# A nanobody against ribonuclease VapC

The surface this nanobody covers on the bacterial ribonuclease VapC is built from helices and the loops beside them. It mixes aromatic and aliphatic side chains with lysines, arginines and exposed backbone. Every structure and effect on binding described here is a computed estimate, presumably reasonable but never measured.

Target sequence: MPKTLLDTDILSEYLKGHDRNVIRRAADYARRHGVFTFTSVTVHEIAYGLELKDAPAQLQKALLWLNQNEEITPTAADYLQAATIKATARKQGSIVELPDCLIAAVAIRLGLPLATGNTEDFQAIQRTAVALHIENWRNP

Starting nanobody: DVQLQESGGGLVQAGGSLRLSCAASGSFDDMVNVGWWRQAPGKEREFVARINIFDEIDLADSVKGRFTISIDSAENTLALQMNRLKPEDTAVYYCFAIGNFAYWGQGTQVTVSS

The two are predicted to dock like this:
Amino acid sequence: MPKTLLDTDILSEYLKGHDRNVIRRAADYARRHGVFTFTSVTVHEIAYGLELKDAPAQLQKALLWLNQNEEITPTAADYLQAATIKATARKQGSIVELPDCLIAAVAIRLGLPLATGNTEDFQAIQRTAVALHIENWRNP
Amino acid sequence: DVQLQESGGGLVQAGGSLRLSCAASGSFDDMVNVGWWRQAPGKEREFVARINIFDEIDLADSVKGRFTISIDSAENTLALQMNRLKPEDTAVYYCFAIGNFAYWGQGTQVTVSS
């Protein structure tokens, strides 16, 4: 199982603990690699959700746990590539949001497969950037 | 490495109650998900109950209204209170905890006689 970039859906599901396939795949991954790899976009989205719930103790606990892992900060180049991806997808008839475009740009730059449970948006992105490999961790 | 040990299993008549406990070598308050799964003979392991990092409790539909999950921070134990037990609840019950890794207990047998 190679080094893999996790999207927010997968990491959030690991924290929530509902999807048995995600939990098993993520636990096997962590046993082999020791840490998860994700972007600052995912940290932002998790923190936003906990701020929305007014849950400061849980937010602190989540941030401490996330800090034990590998966080990749998007670069200026990643933002520019994300702009190209977003515009190209729009011209092809698909609307994809900046967070997914940034995550995809990081995965492409690092040459990492992307783990996700919601493949539809990333498939639209994949049609704009052929170097993106996706894996659905919600599948058995 | 976190070690989990279940206790409180046994034989009980239908309609009865049992309280399962899970002790951990690490603090449950430091885990992002904790809970219980069960496995009946010849079946897949199935979800029973969990408490996540957001303090959200989720119960399988088959146990809602009968089972209650809690953490006793003073005793550092995860508990499953099982009321109105049915023969269909007969299974090995496993404690689980998720921190940096997923940890599982060895299981405790619950048998509900009709």
């Amino acid at each position: 199982m190679p080094k893999t970039l996790l999207d927010t859906d997968i990491l959030s599901e690991y924290l929530k603990g509902h999807d048995r396939n995600v939990i098993r795949r993520a636990a096997d991954y962590a046993r082999r690699h020791g840490v998860f790899t994700f972007t600052s976009v995912t940290v932002h989205e998790i923190a936003y959700g906990l701020e929305l719930k007014d849950a400061p103790a849980q937010l602190q606990k989540a941030l401490l746990w996330l800090n034990q892992n590998e966080e990749i900060t998007p670069t200026a180049a990643d933002y520019l590539q994300a702009a190209t991806i977003k515009a190209t997808a729009r011209k092809q008839g698909s609307i994809v949001e900046l967070p997914d475009c940034l995550i995809a740009a990081v995965a492409i730059r690092l040459g990492l497969p992307l783990a996700t449970g919601n493949t539809e948006d990333f498939q639209a992105i994949q049609r704009t950037a052929v170097a993106l490999h996706i894996e659905n961790w919600r599948n058995p | 490495d976190v070690q989990l040990q279940e206790s409180g299993g046994g034989l009980v008549q239908a309609g009865g109650s049992l309280r399962l406990s899970c002790a951990a070598s690490g603090s449950f308050d430091d885990m992002v998900n904790v809970g219980w799964w069960r496995q009946a003979p010849g079946k897949e392991r199935e979800f029973v109950a969990r408490i996540n990092i957001f303090d959200e409790i989720d119960l399988a539909d088959s146990v809602k209204g009968r089972f209650t999950i809690s953490i006793d921070s003073a005793e550092n134990t995860l508990a499953l209170q099982m009321n109105r037990l049915k023969p269909e609840d007969t299974a090995v019950y496993y404690c689980f905890a998720i921190g940096n890794f997923a940890y599982w207990g060895q299981g405790t047998q619950v048998t509900v006689s009709s």

Numbering runs sequentially along each chain and follows no antibody scheme. In the starting model, the binder's CDR1 loop lies against target L15 and W65, CDR2 spans target K16, H18, L50 and K61, and CDR3 reaches from target Y14 to A30 and R31. Each variant makes one swap in the best design so far, which at first is the starting nanobody.

## CDR3 along the target's helices

F101Y is predicted to match the starting design and is set aside. Either ring rests against target A30 and R31, and the tyrosine hydroxyl finds no hydrogen-bond partner on the target, so it seems to add little.

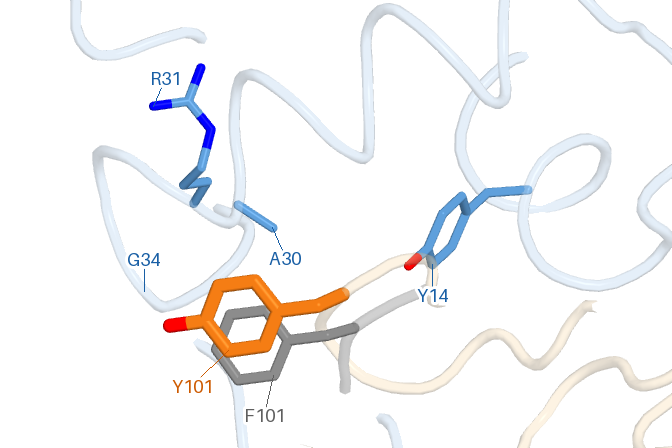
F101Y near target A30 and R31, with the old side chain gray, the new one orange and target residues blue. Each close-up shows one of several predicted models, with close polar atoms joined by dashes; the description keeps to bonds found in a majority of the models.

With N100R, modelled binding comes out about equal to the start, so asparagine stays. Binder N100 hydrogen-bonds to target W65, whereas arginine only grazes W65 and its surroundings. Elsewhere, hydrogen bonds to the target backbone are both gained and lost, and these changes may roughly cancel.

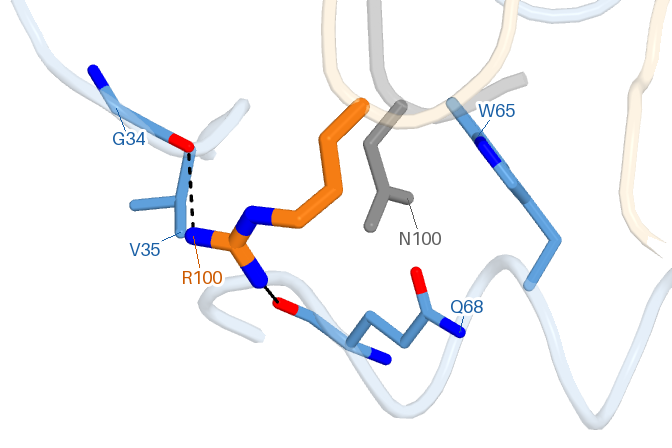
N100R beside target G34, V35, W65 and Q68.

Predicted affinity improves with G99S, which is carried forward. Glycine only brushes target Y14 and W65, while serine hydrogen-bonds to Y14 through its own backbone. Binder N100 also settles against target F36, although binder E44 loses its salt bridge to target R20. Glycine allows unusual backbone freedom, so serine may help by steadying the loop in a useful shape.

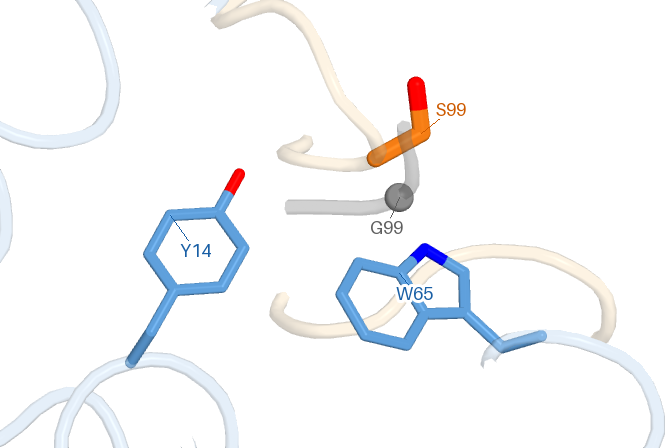
G99S with target Y14 and W65.

The A102I variant is expected to bind far more tightly than the best design so far, and the swap joins G99S. Alanine scarcely reaches target R31, while isoleucine rests against target A27. A larger hydrophobic side chain plausibly covers more of this helix, though that modest contact hardly explains so large a gain.

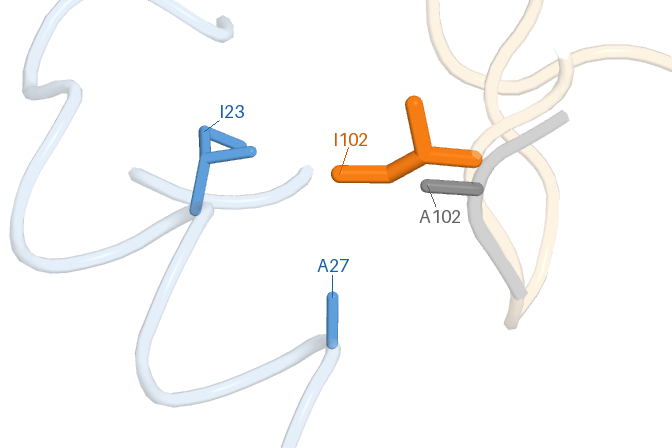
A102I next to target I23 and A27.

N100E falls far short of the best design so far in the prediction and is dropped. By now binder N100 hydrogen-bonds to target W65, N69 and the backbone of G34, and lies against F36. Glutamate gives all this up and merely skims target A30 and R31. It is longer, charged and lacks the amide's hydrogen-bond donor, any of which could spoil the fit.

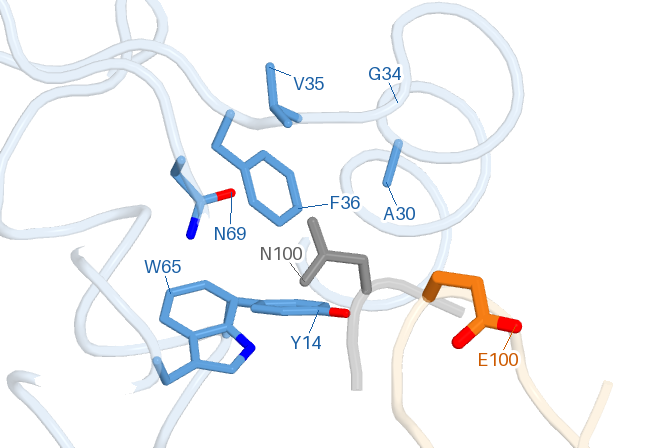
N100E among target A30, G34, F36, W65 and N69.

## CDR2 and CDR1 around target L15 to H18

With D58R, computed binding comes out weaker, and aspartate stays. Either side chain makes only glancing contact with target H18. Binder R50 shifts, trading its packing against target G17 and H18 for hydrogen bonds to H18 and the K16 backbone. A new positive charge may disturb that arginine, but the contacts give no clear cause.

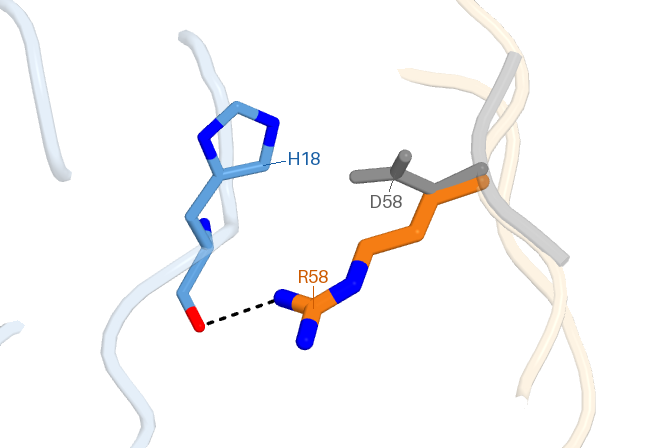
D58R beside target H18.

Predicted affinity drops sharply with N52E, which is discarded. Binder N52 lies against target K16 and hydrogen-bonds to its backbone, while the glutamate variant cannot be placed reliably. An acid near a lysine looks attractive on paper, but a carboxylate cannot donate a hydrogen bond to backbone, which may be the job required here.

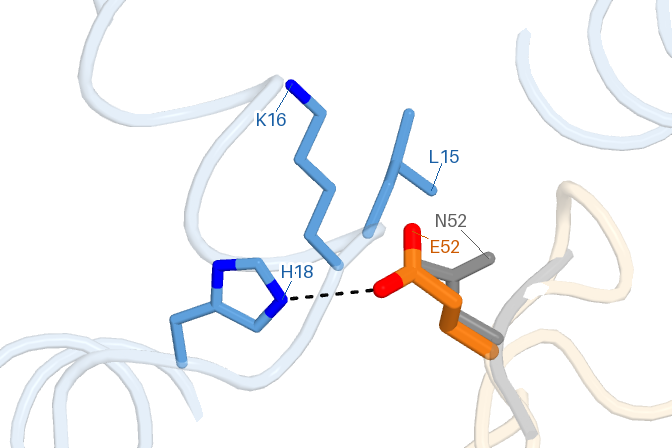
N52E with target L15, K16 and H18.

The V32I variant is expected to bind less tightly than the best design so far, so valine remains. Both side chains sit against target Y14, L15 and W65, but with isoleucine, binder N100 loses its contacts with target F36 and N69. The extra carbon may crowd a filled space and nudge CDR3, which shows why contacts beyond the swapped residue are worth checking.

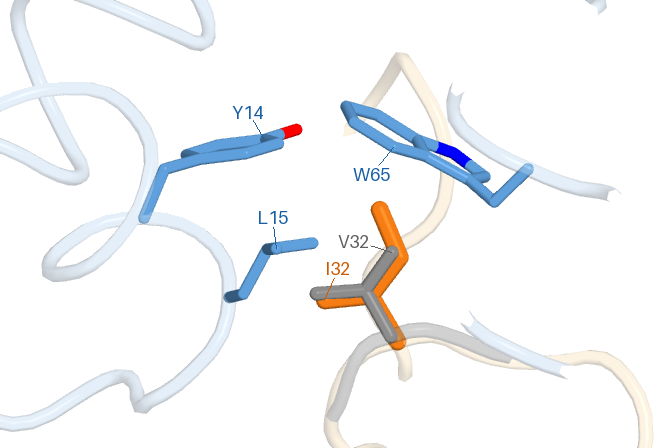
V32I against target Y14, L15 and W65.

F54L is predicted to underperform the best design so far by a wide margin and is not kept. Binder F54 nestles among target L15, K16 and L50, whereas leucine yields no dependable bound arrangement. Lysine has a long hydrocarbon stem, so this is a largely greasy patch, and leucine may be too small to cover it.

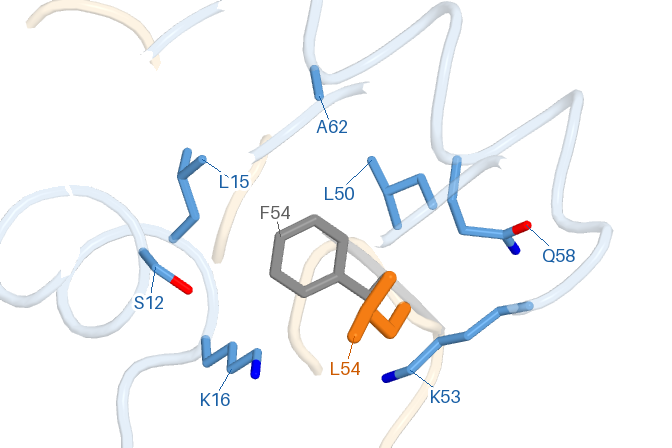
F54L among target L15, K16, L50 and their neighbours.

With F54I, modelled binding also comes out far weaker, and phenylalanine stays. Again no trustworthy placement replaces the ring's contacts with target L15, K16 and L50. The two aliphatic swaps together suggest that hydrophobicity alone is not enough, and that the ring's size or flat face matters.

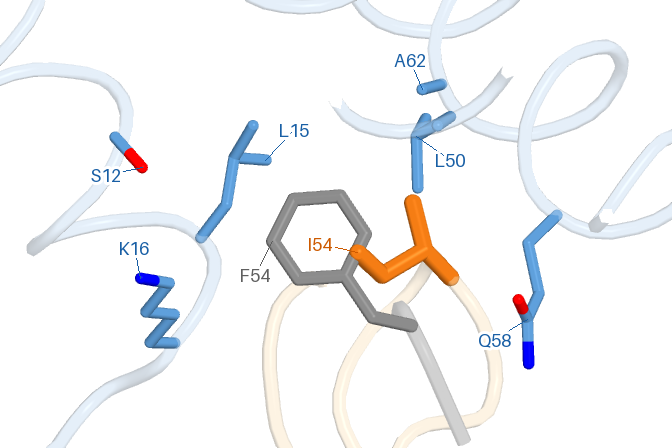
F54I among target L15, K16, L50 and their neighbours.

## CDR3 around target Y14, A30 and W65

Predicted affinity rises with I98R, which is kept alongside G99S/A102I. Isoleucine simply leans on target Y14. Arginine keeps that contact, reaches target I23, and hydrogen-bonds to both the side chain and backbone of Y14. Its stem can pack while its tip donates hydrogen bonds, apparently outweighing losses that include the Y14 contacts of binder V32 and N33.

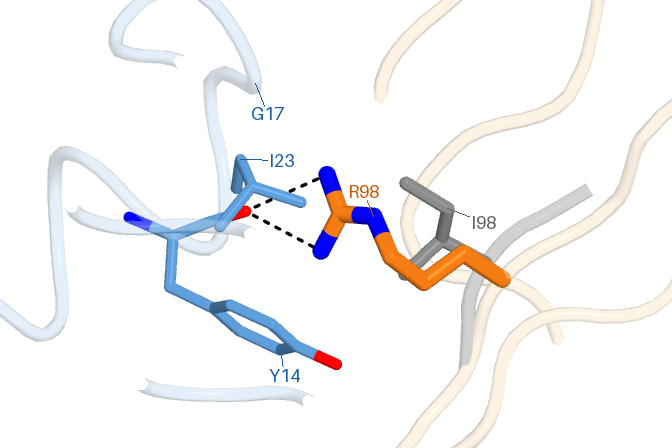
I98R with target Y14, G17 and I23.

The F101S variant is expected to bind about as well as the best design so far and is not adopted. Phenylalanine touches target A30, while serine makes no lasting contact, and binder I102 regains its packing against target A27. Taken with F101Y, this suggests that the ring contributes little or is easily compensated for.

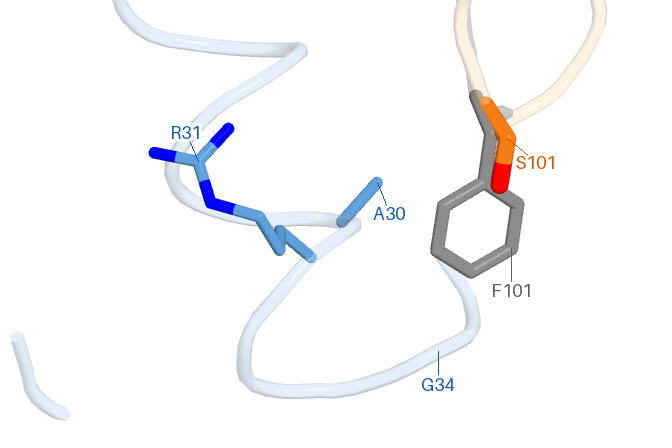
F101S near target A30, R31 and G34.

S99H is computed to underperform the best design so far, and serine stays. Histidine preserves the backbone hydrogen bond to target Y14 and adds packing against target W65 and a hydrogen bond to Q68. These extra contacts do not explain the loss, though fitting a bulky polar ring here could carry a cost of its own.

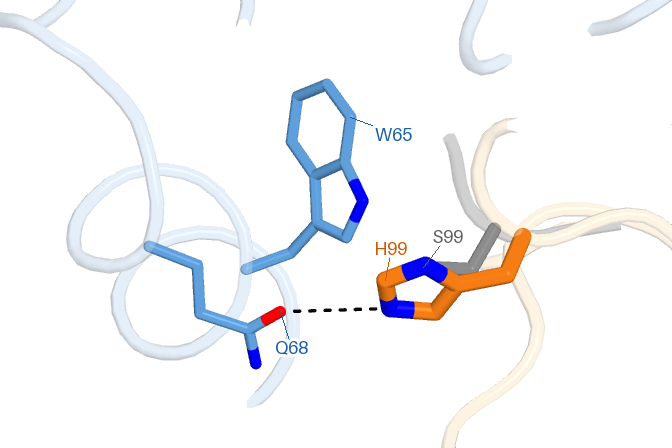
S99H beside target W65 and Q68.

With S99K, predicted binding again comes out weaker, so this swap is dropped too. Lysine keeps serine's bond to target Y14 and, like histidine, reaches W65 and Q68. Two quite different large side chains fare alike, which points toward a preference for a small one.

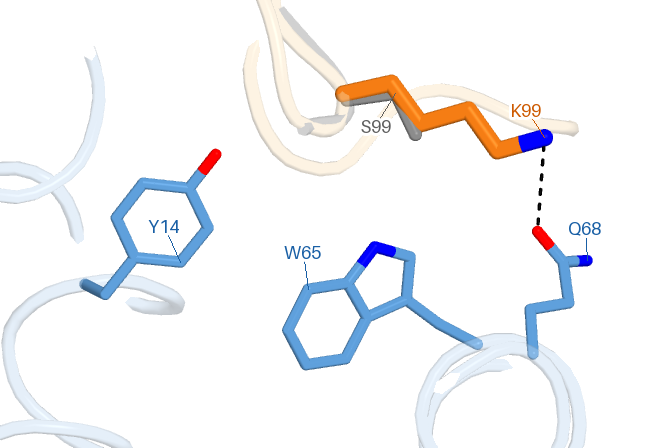
S99K with target Y14, W65 and Q68.

Computed affinity is essentially unaltered by I102P, and isoleucine is retained. In the current design binder I102 only grazes target A27, and proline has no persistent contact. That cautions against crediting the earlier A102I gain to packing alone. Isoleucine and proline both restrict the backbone more than alanine does, so loop shape may be involved.

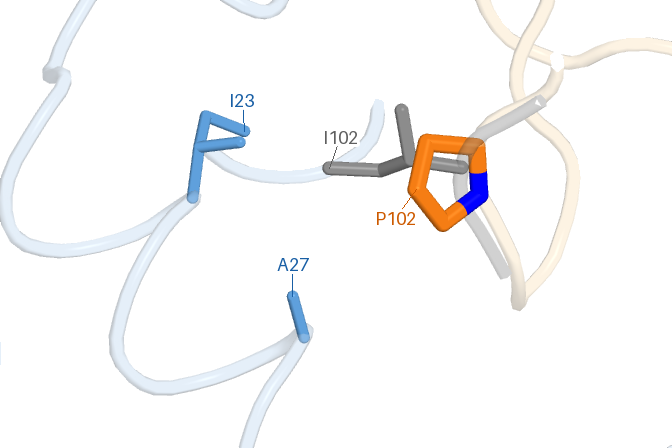
I102P next to target I23 and A27.

## The binder's asparagines at target K16 and G34

The N52G variant is expected to bind far less tightly than the best design so far and is discarded. Glycine loses both the packing against target K16 and the hydrogen bond to its backbone. Binder F54 gains contacts with target Q58, but these apparently cannot make up for the missing amide and a possibly looser loop.

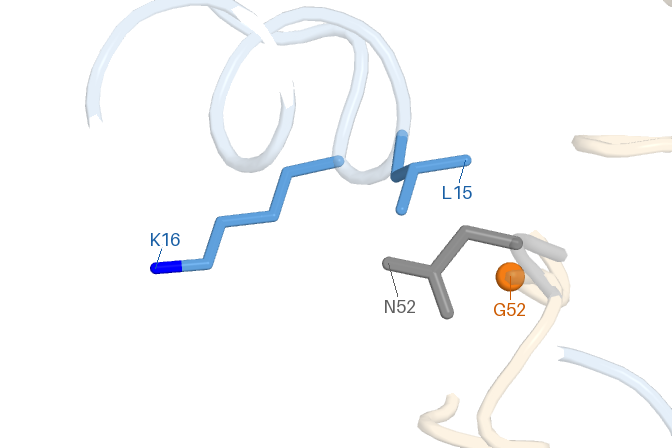
N52G beside target L15 and K16.

N52E, now tried with I98R present, again falls far below the best design so far in the prediction and is dropped. Asparagine's hold on target K16 gives way to an uncertain placement. Since both removing the side chain and substituting a longer acid are costly, the short neutral amide seems to be what fits.

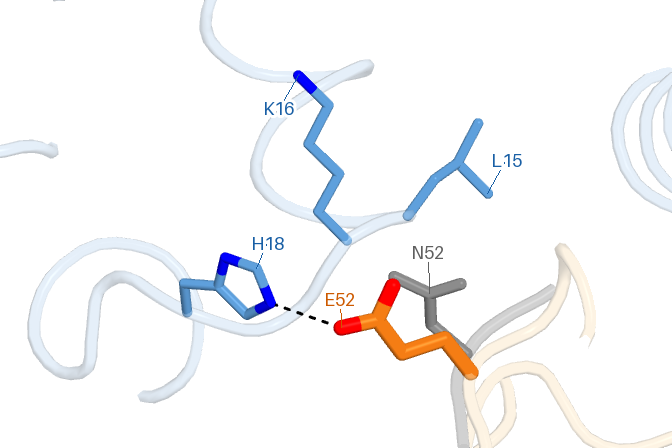
N52E near target L15, K16 and H18.

With N100D, modelled binding comes out far weaker, so asparagine remains. Aspartate hydrogen-bonds to target Y14 but abandons G34, F36, W65 and N69. It is nearly the same size as asparagine, which implicates the negative charge or missing donor that it shares with glutamate. Arginine, a donor, is tolerated in the starting design, but there binder N100 has less of a network to lose.

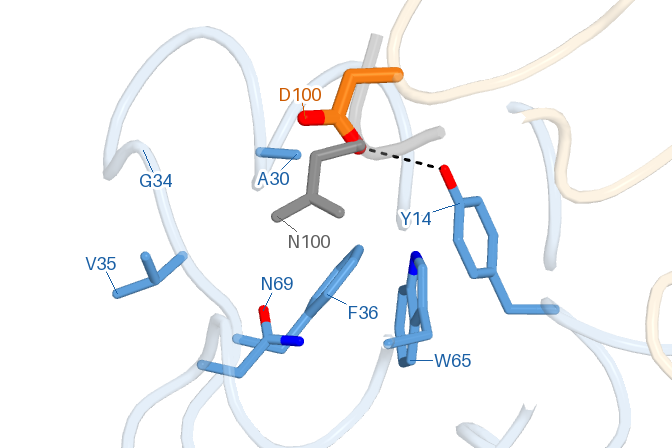
N100D among target Y14, G34, F36, W65 and N69.

## The whole interface

The best design overall is I98R/G99S/A102I, with every retained swap in CDR3. It is predicted to bind far better than the start, and its interface is modelled with confidence.

Final nanobody: DVQLQESGGGLVQAGGSLRLSCAASGSFDDMVNVGWWRQAPGKEREFVARINIFDEIDLADSVKGRFTISIDSAENTLALQMNRLKPEDTAVYYCFARSNFIYWGQGTQVTVSS

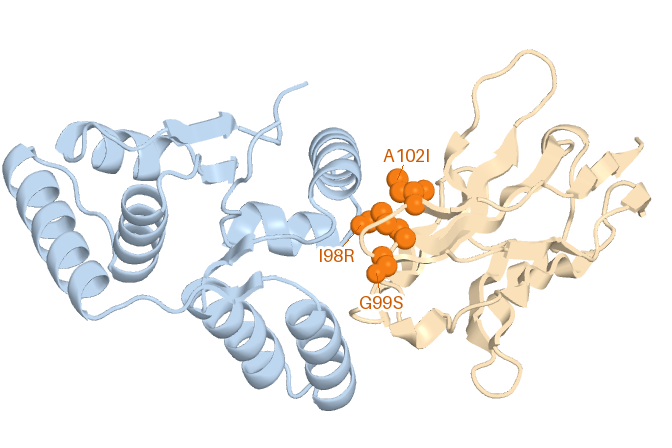
The final complex, with the target pale blue, the binder pale orange and the I98R/G99S/A102I side chains as orange spheres.

The predictions favor a binder that combines snug packing with hydrogen bonds to the target's backbone from Y14 to G17. In CDR2, that means asparagine at binder position 52 to hold target K16, and phenylalanine at 54 to cover target L15, K16 and L50. In CDR1, valine at binder position 32 suits target L15 and W65 better than isoleucine does.

In CDR3, they favor arginine at 98 to pack and hydrogen-bond at target Y14, a small serine at 99, and asparagine at 100 to link target G34, W65 and N69. Binder position 102 does better with isoleucine than alanine, and proline serves about as well as isoleucine. Position 101 tolerates both tyrosine and serine.

The binder swaps to avoid are acids at 100, glutamate or glycine at 52, leucine or isoleucine at 54, bulky residues at 99 and arginine at 58. Although this face of VapC carries several positive charges, the predictions favor keeping the binder's well-placed neutral amides over turning them into acids.